# A nanobody against an Arm DNA-binding domain

The target was an Arm DNA-binding domain-containing protein from Bacteroidales.

Target sequence: MSTTVNVVCYKSKVLKNNESPLMIRVCKDWKMKYQSLGISILPKYWDFKANKPTSKCPNKEYTERLIAEKVKVYTDKVIGFKSQEKNLQQLL

Starting nanobody, numbered sequentially along the chain: DVQLQESGGGLVQAGGSLRLSCAASGSTDDLLNMGWWRQAPGKEREFVARIDFNDFALLADSVKGRFTISIDSAENTLALQMNRLKPEDTAVYYCFADDGNEYWGQGTQVTVSS

Here is the predicted structure of the unmutated complex.
């Protein structure tokens, strides 16, 4: 029974600055839960196949590092509750 | 605040195909994914498939290779293409949608005769 975590650009939502929010998608036992990373990107700078910024993304390396930091904070929170029999629904 | 309407159910012979559709209306801007569950008489509702608006799909093992799920994000219309149908696929098929809350359709009957 595995939990998968992916960063996704939620392209169907467009914010005031024409960017789309980046979210964590968590899948477990046919359930999908989403949590905002609190950051956004123009969809044209997001690679929807690889789920990472494209080569043309301004400040790409900084953006990738920021994404990784936000994901780590979230996954540490989720992983830390795993051994206490908590489920992802309670965190989301 | 989200209303779901299924269509496309019916009676089909084993080995045949059906295409189910589900139209979402109302407050749909925050939908995250949509999917299908089914319920045969006397059984609990079971998962069939779900897909998000980035085309990431999950399918139950019992339908992999036979069913395909797709979504038209411009029209908020969900589809389930069901091929090589078996009598065990007979059930009421329910559309669901998820924006943090779950919404359910009324269901459409699929009957597969042997």

All complexes were modelled, and every binding outcome is a prediction drawn from them, not a measurement.

## CDR1 and the flank of CDR2

The first step was L59F, at a binder leucine with no steady target contact. With L59F, the binder was expected to bind more tightly, and this became the running best. Phe59 made no steady contact either, so the contacts did not explain the gain.

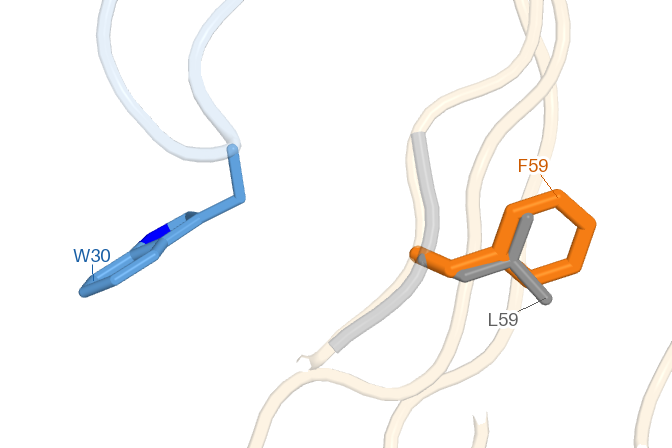
L59F near target Trp30, with the old side chain gray, the new one orange and target residues blue. Dashes in these pictures mark polar contacts in a single prediction; the discussion ignores those that don't recur across predictions.

Next, L32D replaced a CDR1 leucine that lay against target Tyr10 and Tyr34. After L32D, the binder was predicted to bind more loosely, and the replacement was dropped. No reliable pose emerged. In this background, a small charged group may have been a poor substitute for leucine against the aromatic rings.

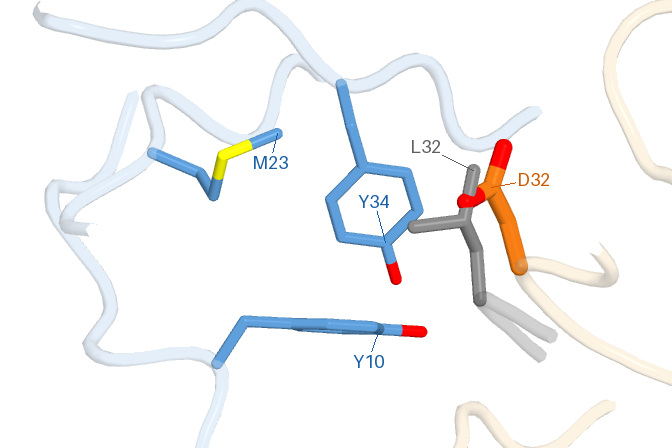
L32D with target Tyr10, Met23 and Tyr34.

Step three combined D30T, R50A, D52K and D98L. Binder Asp30 had paired with target Lys13, Arg50 had contacted target Trp30 and Met32, Asp52 had engaged target Arg25 and Tyr34, and Asp98 had grazed target Met32. With all four, affinity was predicted to fall sharply. The binder could not be placed with confidence. Removing acids and adding a lysine plausibly clashed with this basic surface.

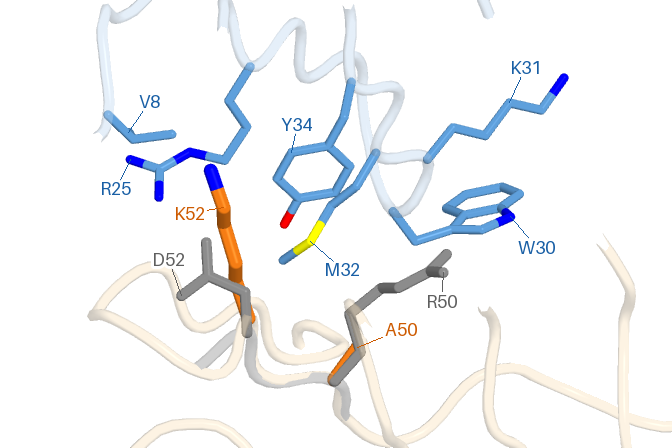
D52K and R50A laid onto the earlier pose, near target Arg25, Trp30, Met32 and Tyr34.

L32P and L58P then replaced the leucine on the target's tyrosines and another resting on target Trp30 and Met32. Compared with the running best, the pair produced far looser predicted binding and no dependable pose. Proline restricts the backbone and lacks an amide hydrogen, so either replacement could have distorted its loop.

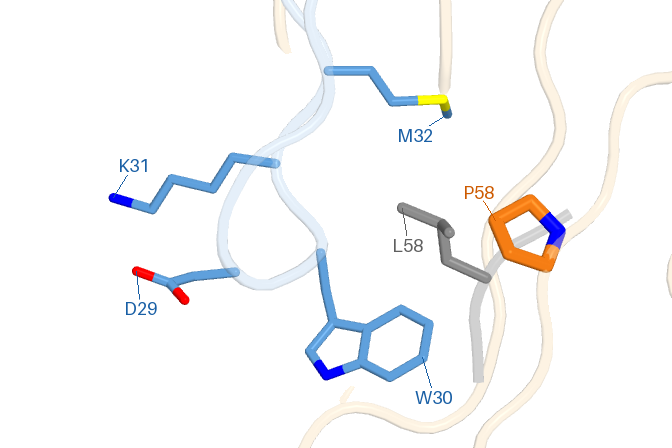
L58P beside target Asp29, Trp30, Lys31 and Met32.

## CDR2 and the target's Tyr10 to Lys13 loop

Step five paired R50M with N54D. Binder Arg50 had hydrogen-bonded to the target's Trp30 backbone and leaned on Met32, while binder Asn54 had bonded to the target's Cys9 backbone. With both replacements, the modelled complex seemed far more tightly bound, and it became the running best.

Met50 packed against target Trp30, Lys31 and Met32. Asp54 nestled against target Tyr10 and Lys11, hydrogen-bonding to Ser12 and the backbone of Lys11 and Ser12. The interface shifted: binder Leu31 moved its backbone bond from target Tyr10 to Lys13, and the salt bridges from binder Asp30 and Asp52 disappeared. A carboxylate suits a loop offering hydrogen-bond donors, and methionine offers flexible packing without positive charge, but their contributions could not be separated.

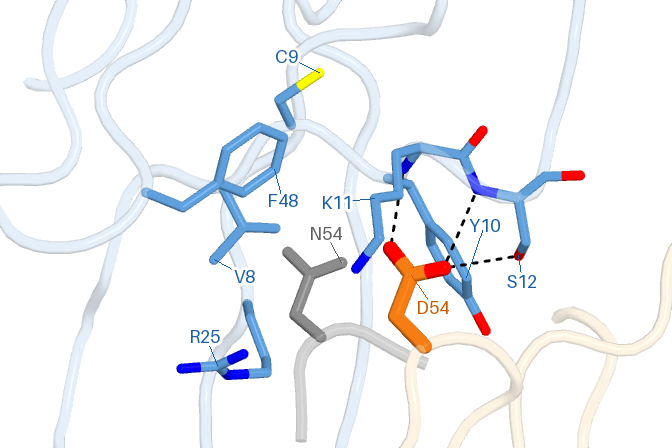
N54D with target Cys9, Tyr10, Lys11 and Ser12.

L32E, N33S, M50R and D54N followed. They undid the previous step and altered binder Leu32 and Asn33, which had bonded to the backbone of target Tyr10 and Met32, respectively. With this set, the binder was expected to bind far less tightly, and its pose was uncertain. The reversals probably mattered, though the CDR1 changes could have too.

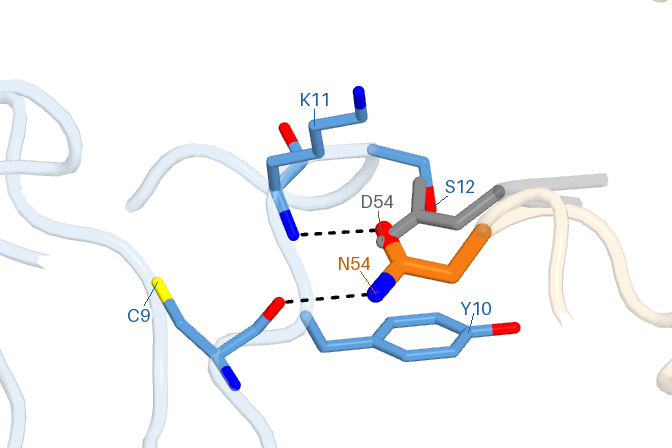
D54N beside target Cys9, Tyr10, Lys11 and Ser12.

D52L came alone. Binder Asp52 had packed against target Tyr10 and Tyr34 and hydrogen-bonded to the latter. After D52L, the binder likely bound far more loosely, with no credible pose in the prediction. Leucine is similar in size but cannot accept a hydrogen bond, suggesting that this site needed polar chemistry as well as fit.

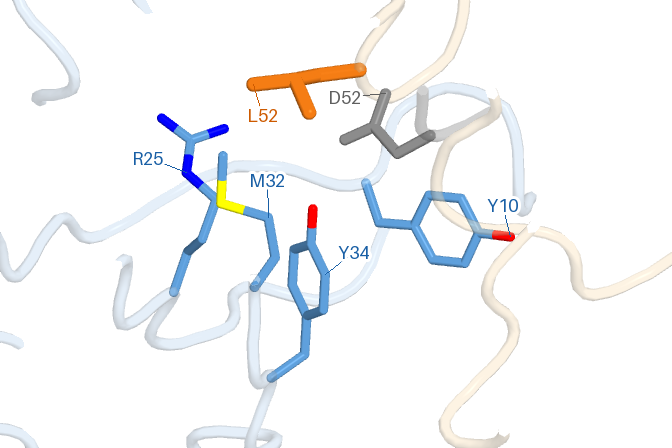
D52L among target Tyr10, Arg25, Met32 and Tyr34.

Step eight brought L31V, D54A, F56S and L58I. Binder Leu31 and Asp54 had held the target's loop, Phe56 had covered target Arg25 and Met32, and Leu58 had touched target Met32. For a binder carrying these, affinity was predicted to drop steeply.

Val31 bonded to target Tyr10 through the backbone, Ala54 merely packed on target Val8, Ser56 hydrogen-bonded to target Arg25, and Ile58 met target Trp30 and Met32. Losing the Asp54 network and the aromatic ring probably outweighed these new contacts.

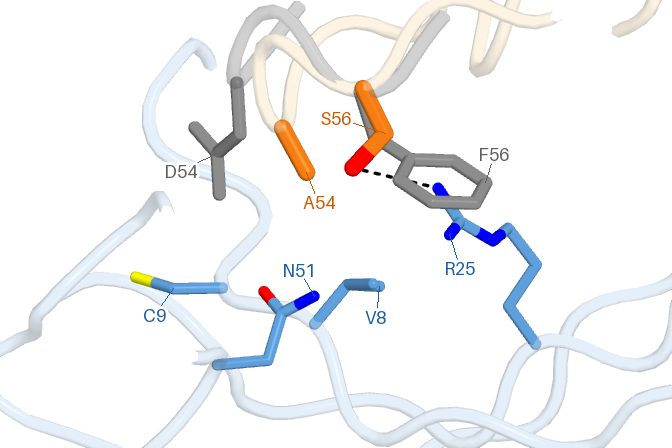
D54A and F56S, with the old binder laid onto the new pose, near target Val8, Cys9 and Arg25.

L58I was then tested alone, again replacing the leucine on target Met32. Against the running best, it produced equivalent predicted binding and was not kept. Ile58 only brushed target Met1 and Met32, so the leucine's exact packing seemed dispensable.

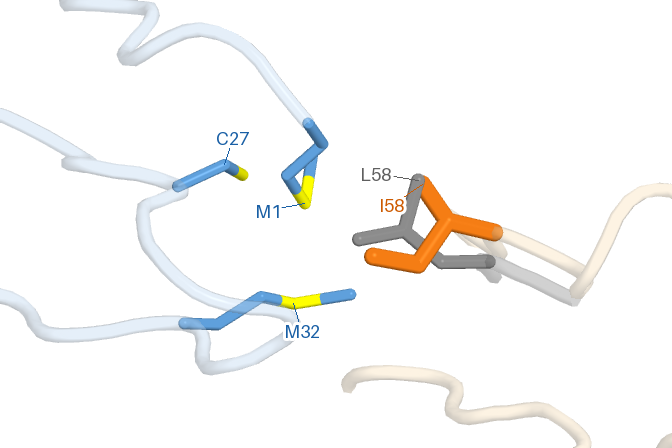
L58I with target Met1, Cys27 and Met32.

## Around the target's Tyr10 and Tyr34

The tenth step combined D29E, N33Y, D52V and D54L. Binder Asp29 had skimmed target Lys13, while Asn33, Asp52 and Asp54 had hydrogen-bonded to target Met32, Tyr34 and the loop, respectively. With these replacements, the modelled complex seemed far more loosely bound and had no settled pose. Exchanging small polar groups for greasy or bulky ones probably removed the bonds that positioned the binder.

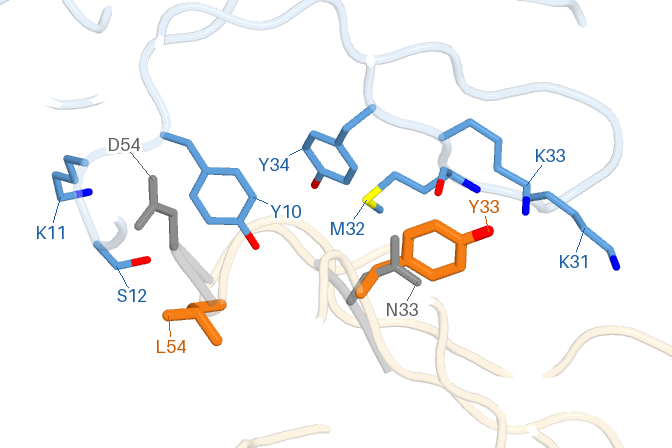
D54L and N33Y laid onto the earlier pose, near target Tyr10 to Ser12 and Lys31 to Tyr34.

L32G removed the binder side chain lying on both target tyrosines. With L32G, the binder was expected to bind much less tightly. Gly32 scarcely reached either ring, and binder Asp52 and Phe53 also stopped packing on target Tyr10. A side chain here apparently helped organize its neighbours.

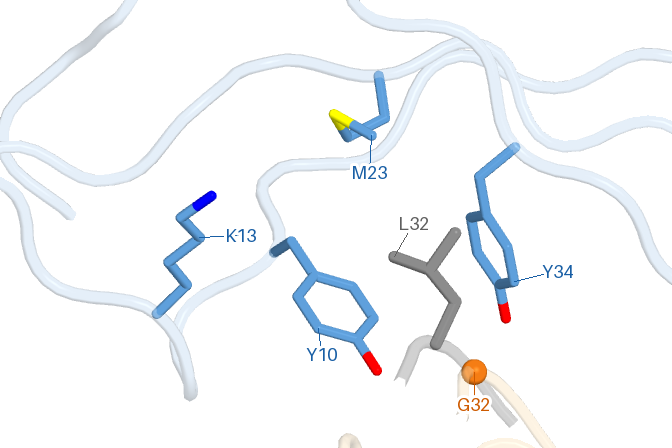
L32G with target Tyr10, Lys13, Met23 and Tyr34.

L31I and L32D came next, at binder leucines whose backbones bonded to target Lys13 and Tyr10. After these replacements, the binder was predicted to bind about as before, leaving the running best unchanged. Both backbone bonds survived, Asp32 packed on target Tyr34, and binder Asn33 shifted its packing from target Met32 to Tyr34. Aspartate had fared worse in step two, so its effect seemed to depend on the surrounding residues.

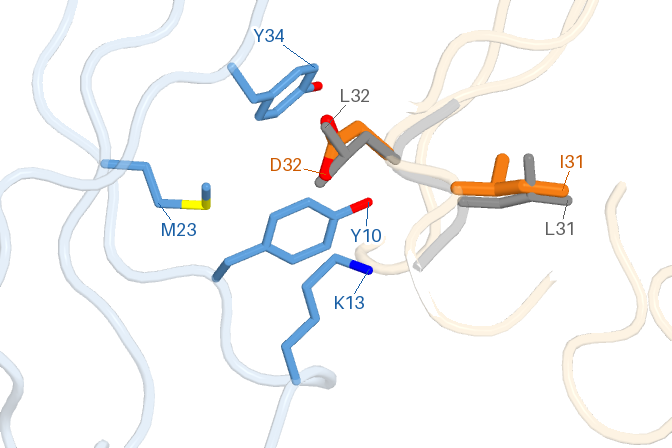
L32D and L31I with target Tyr10, Lys13, Met23 and Tyr34.

Step thirteen joined L31I to D52S, F53W and D54E. Binder Leu31, Asp52 and Asp54 had held target Lys13, Tyr34 and the loop, while Phe53 had packed on target Tyr10 and made backbone bonds to Tyr10 and Ser12. With this combination, affinity was predicted to fall greatly, and no trustworthy pose remained. Resizing consecutive CDR2 residues may have spoiled a close fit, even with the charge at 54 preserved.

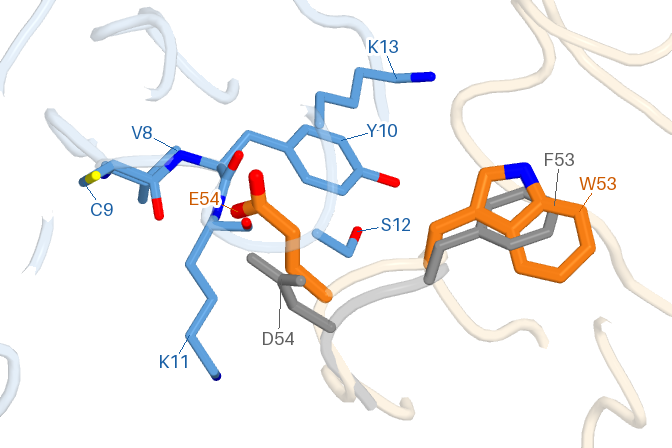
F53W and D54E laid onto the earlier pose, beside target Val8 through Lys13.

L32R, D54F, L58F and D98E followed. Binder Leu32, Asp54 and Leu58 had contacted the target's tyrosines, loop and Met32, respectively, and Asp98 in CDR3 had paired with target Lys33. Relative to the running best, they produced far looser predicted binding, without a clear pose. Arginine near target Lys13 and the loss of the Asp54 carboxylate were both plausible causes.

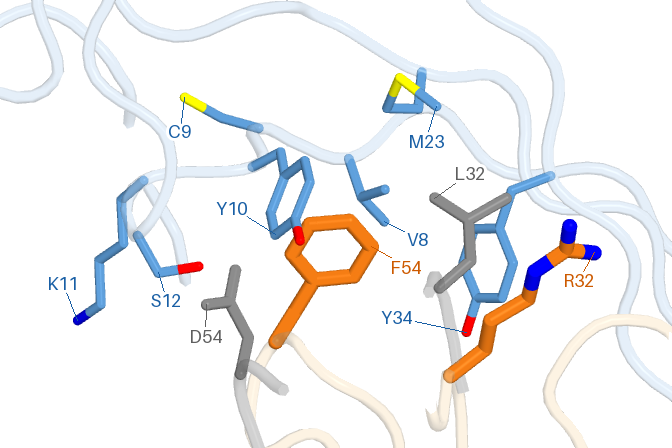
D54F and L32R near target Tyr10, Lys11, Ser12 and Tyr34.

## CDR1 and CDR2 across the target's strands

Step fifteen combined L31I, L32D, A57Q and L58I. The binder's leucines had contacted target Lys13, the tyrosines and Met32, respectively, while Ala57 had no steady partner. With all four, the modelled complex seemed more tightly bound and became the running best.

Ile31 and Asp32 kept their backbone bonds, and Asp32 packed on target Tyr34 and formed a salt bridge with target Lys13. Ile58 packed on target Cys27 and Trp30, and binder Phe56 also reached Cys27. Gln57 had no lasting contact. Since the CDR1 pair and L58I had each been neutral, the gain may have come from their combination or indirectly from Gln57.

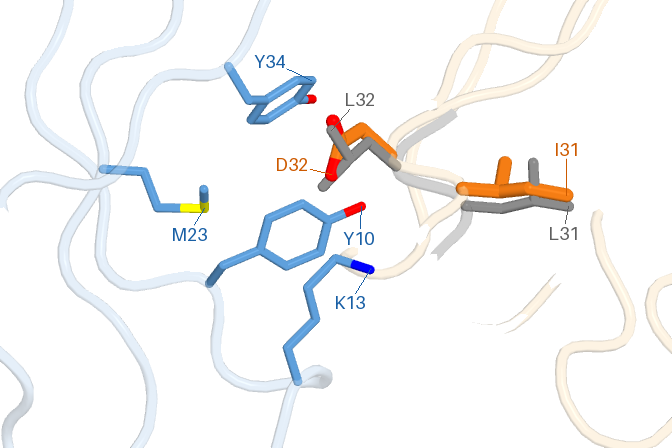
L32D and L31I beside target Tyr10, Lys13, Met23 and Tyr34.

D32F then replaced the binder aspartate that paired with target Lys13 and touched Tyr34. With D32F, the binder was expected to bind less tightly. Phe32 packed on target Tyr10, Met23 and Tyr34, but the salt bridge and binder Ile31's backbone bond to Lys13 were lost. The extra packing apparently did not compensate.

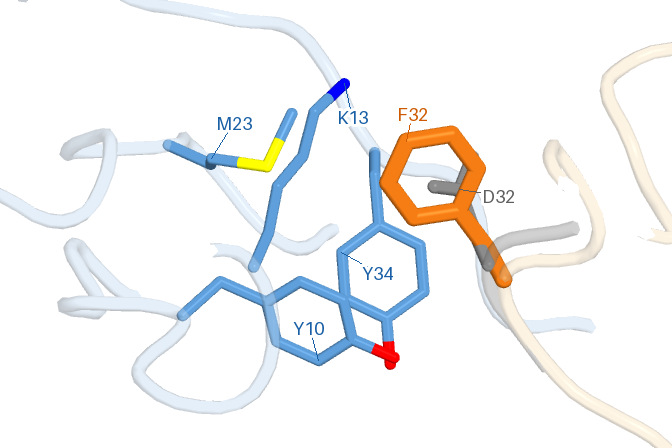
D32F with target Tyr10, Lys13, Met23 and Tyr34.

I31E and D52E altered the binder residues hydrogen-bonded to target Lys13 and Tyr34. After both, the binder was predicted to bind far more loosely and could not be reliably placed. Added negative charge was evidently not enough, and the longer Glu52 may have fitted poorly against the tyrosines.

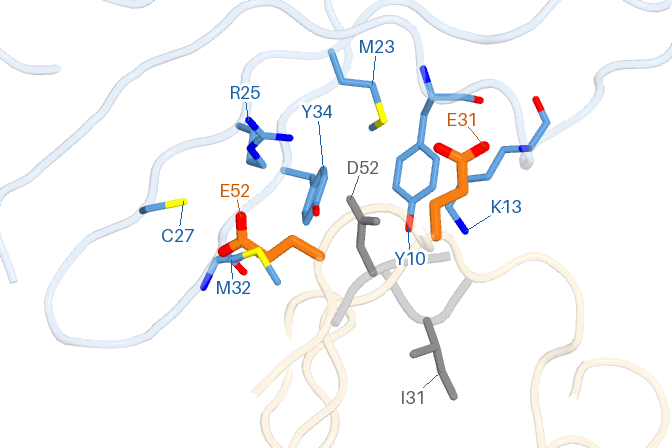
D52E and I31E laid onto the earlier pose, near target Tyr10, Lys13, Arg25 and Tyr34.

Step eighteen combined D32F, N33D, D54N and F59L. Binder Asp32, Asn33 and Asp54 had bonded to target Lys13, Met32 and the loop, respectively, and Phe59 had grazed target Trp30. For this variant, affinity was predicted to fall markedly.

Phe32 again packed on the target's tyrosines and Met23, Asp33 made only glancing contact, and Leu59 made no steady one. Asn54 returned to the target's Cys9 backbone, and binder Asp52 regained target Arg25, echoing the starting design. That echo suggested, without proving, that Asp54 had anchored the improved arrangement.

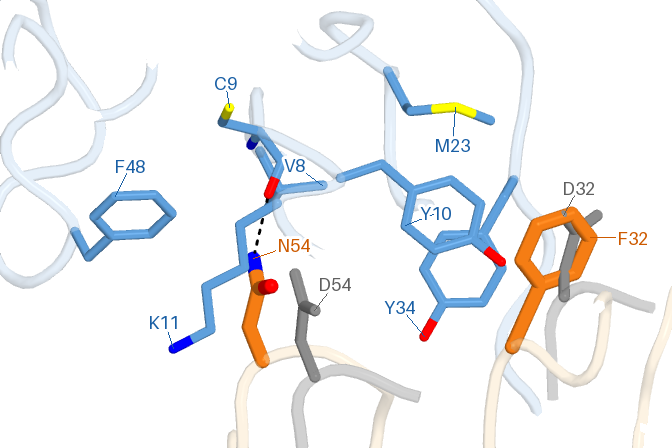
D54N and D32F near target Cys9, Tyr10, Lys11, Met23 and Tyr34.

## What the target wants from a binder

The overall best came from step fifteen and carried L31I, L32D, R50M, N54D, A57Q, L58I and L59F. It was predicted to bind far more tightly than the start, with a confidently modelled interface.

Final nanobody: DVQLQESGGGLVQAGGSLRLSCAASGSTDDIDNMGWWRQAPGKEREFVAMIDFDDFQIFADSVKGRFTISIDSAENTLALQMNRLKPEDTAVYYCFADDGNEYWGQGTQVTVSS

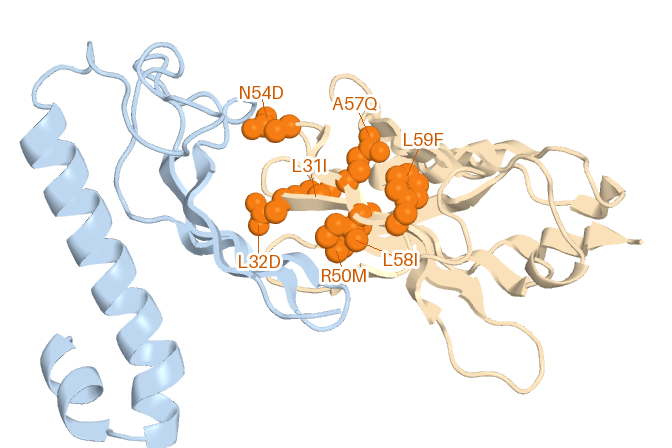
The final complex, with the target pale blue, the binder pale orange and side chains that differ from the start as orange spheres.

The predictions favored short, precisely placed polar side chains on the binder: Asp52 against target Tyr34, Asp54 against target Lys11 and Ser12, and Asn33 against the target's Met32 backbone. Binder positions 31, 32 and 53 held the target's loop through backbone bonds. Position 32 needed a side chain, with leucine serving early and aspartate suiting the final background, where it reached target Lys13.

The target's patch of Cys27, Trp30, Lys31 and Met32 was best matched by hydrophobic binder residues: Trp37, Phe47, Met50, Phe56, Ile58 and Phe96. Beside it, binder Asp98 paired with target Lys33, and Glu102 with both Lys31 and Lys33.

The predictions argued against glycine at binder position 32 and leucine at 52, and every variant that replaced either Asp52 or Asp54 fared far worse. Prolines and added positive charge also looked unfavorable, though they were tested only alongside other replacements.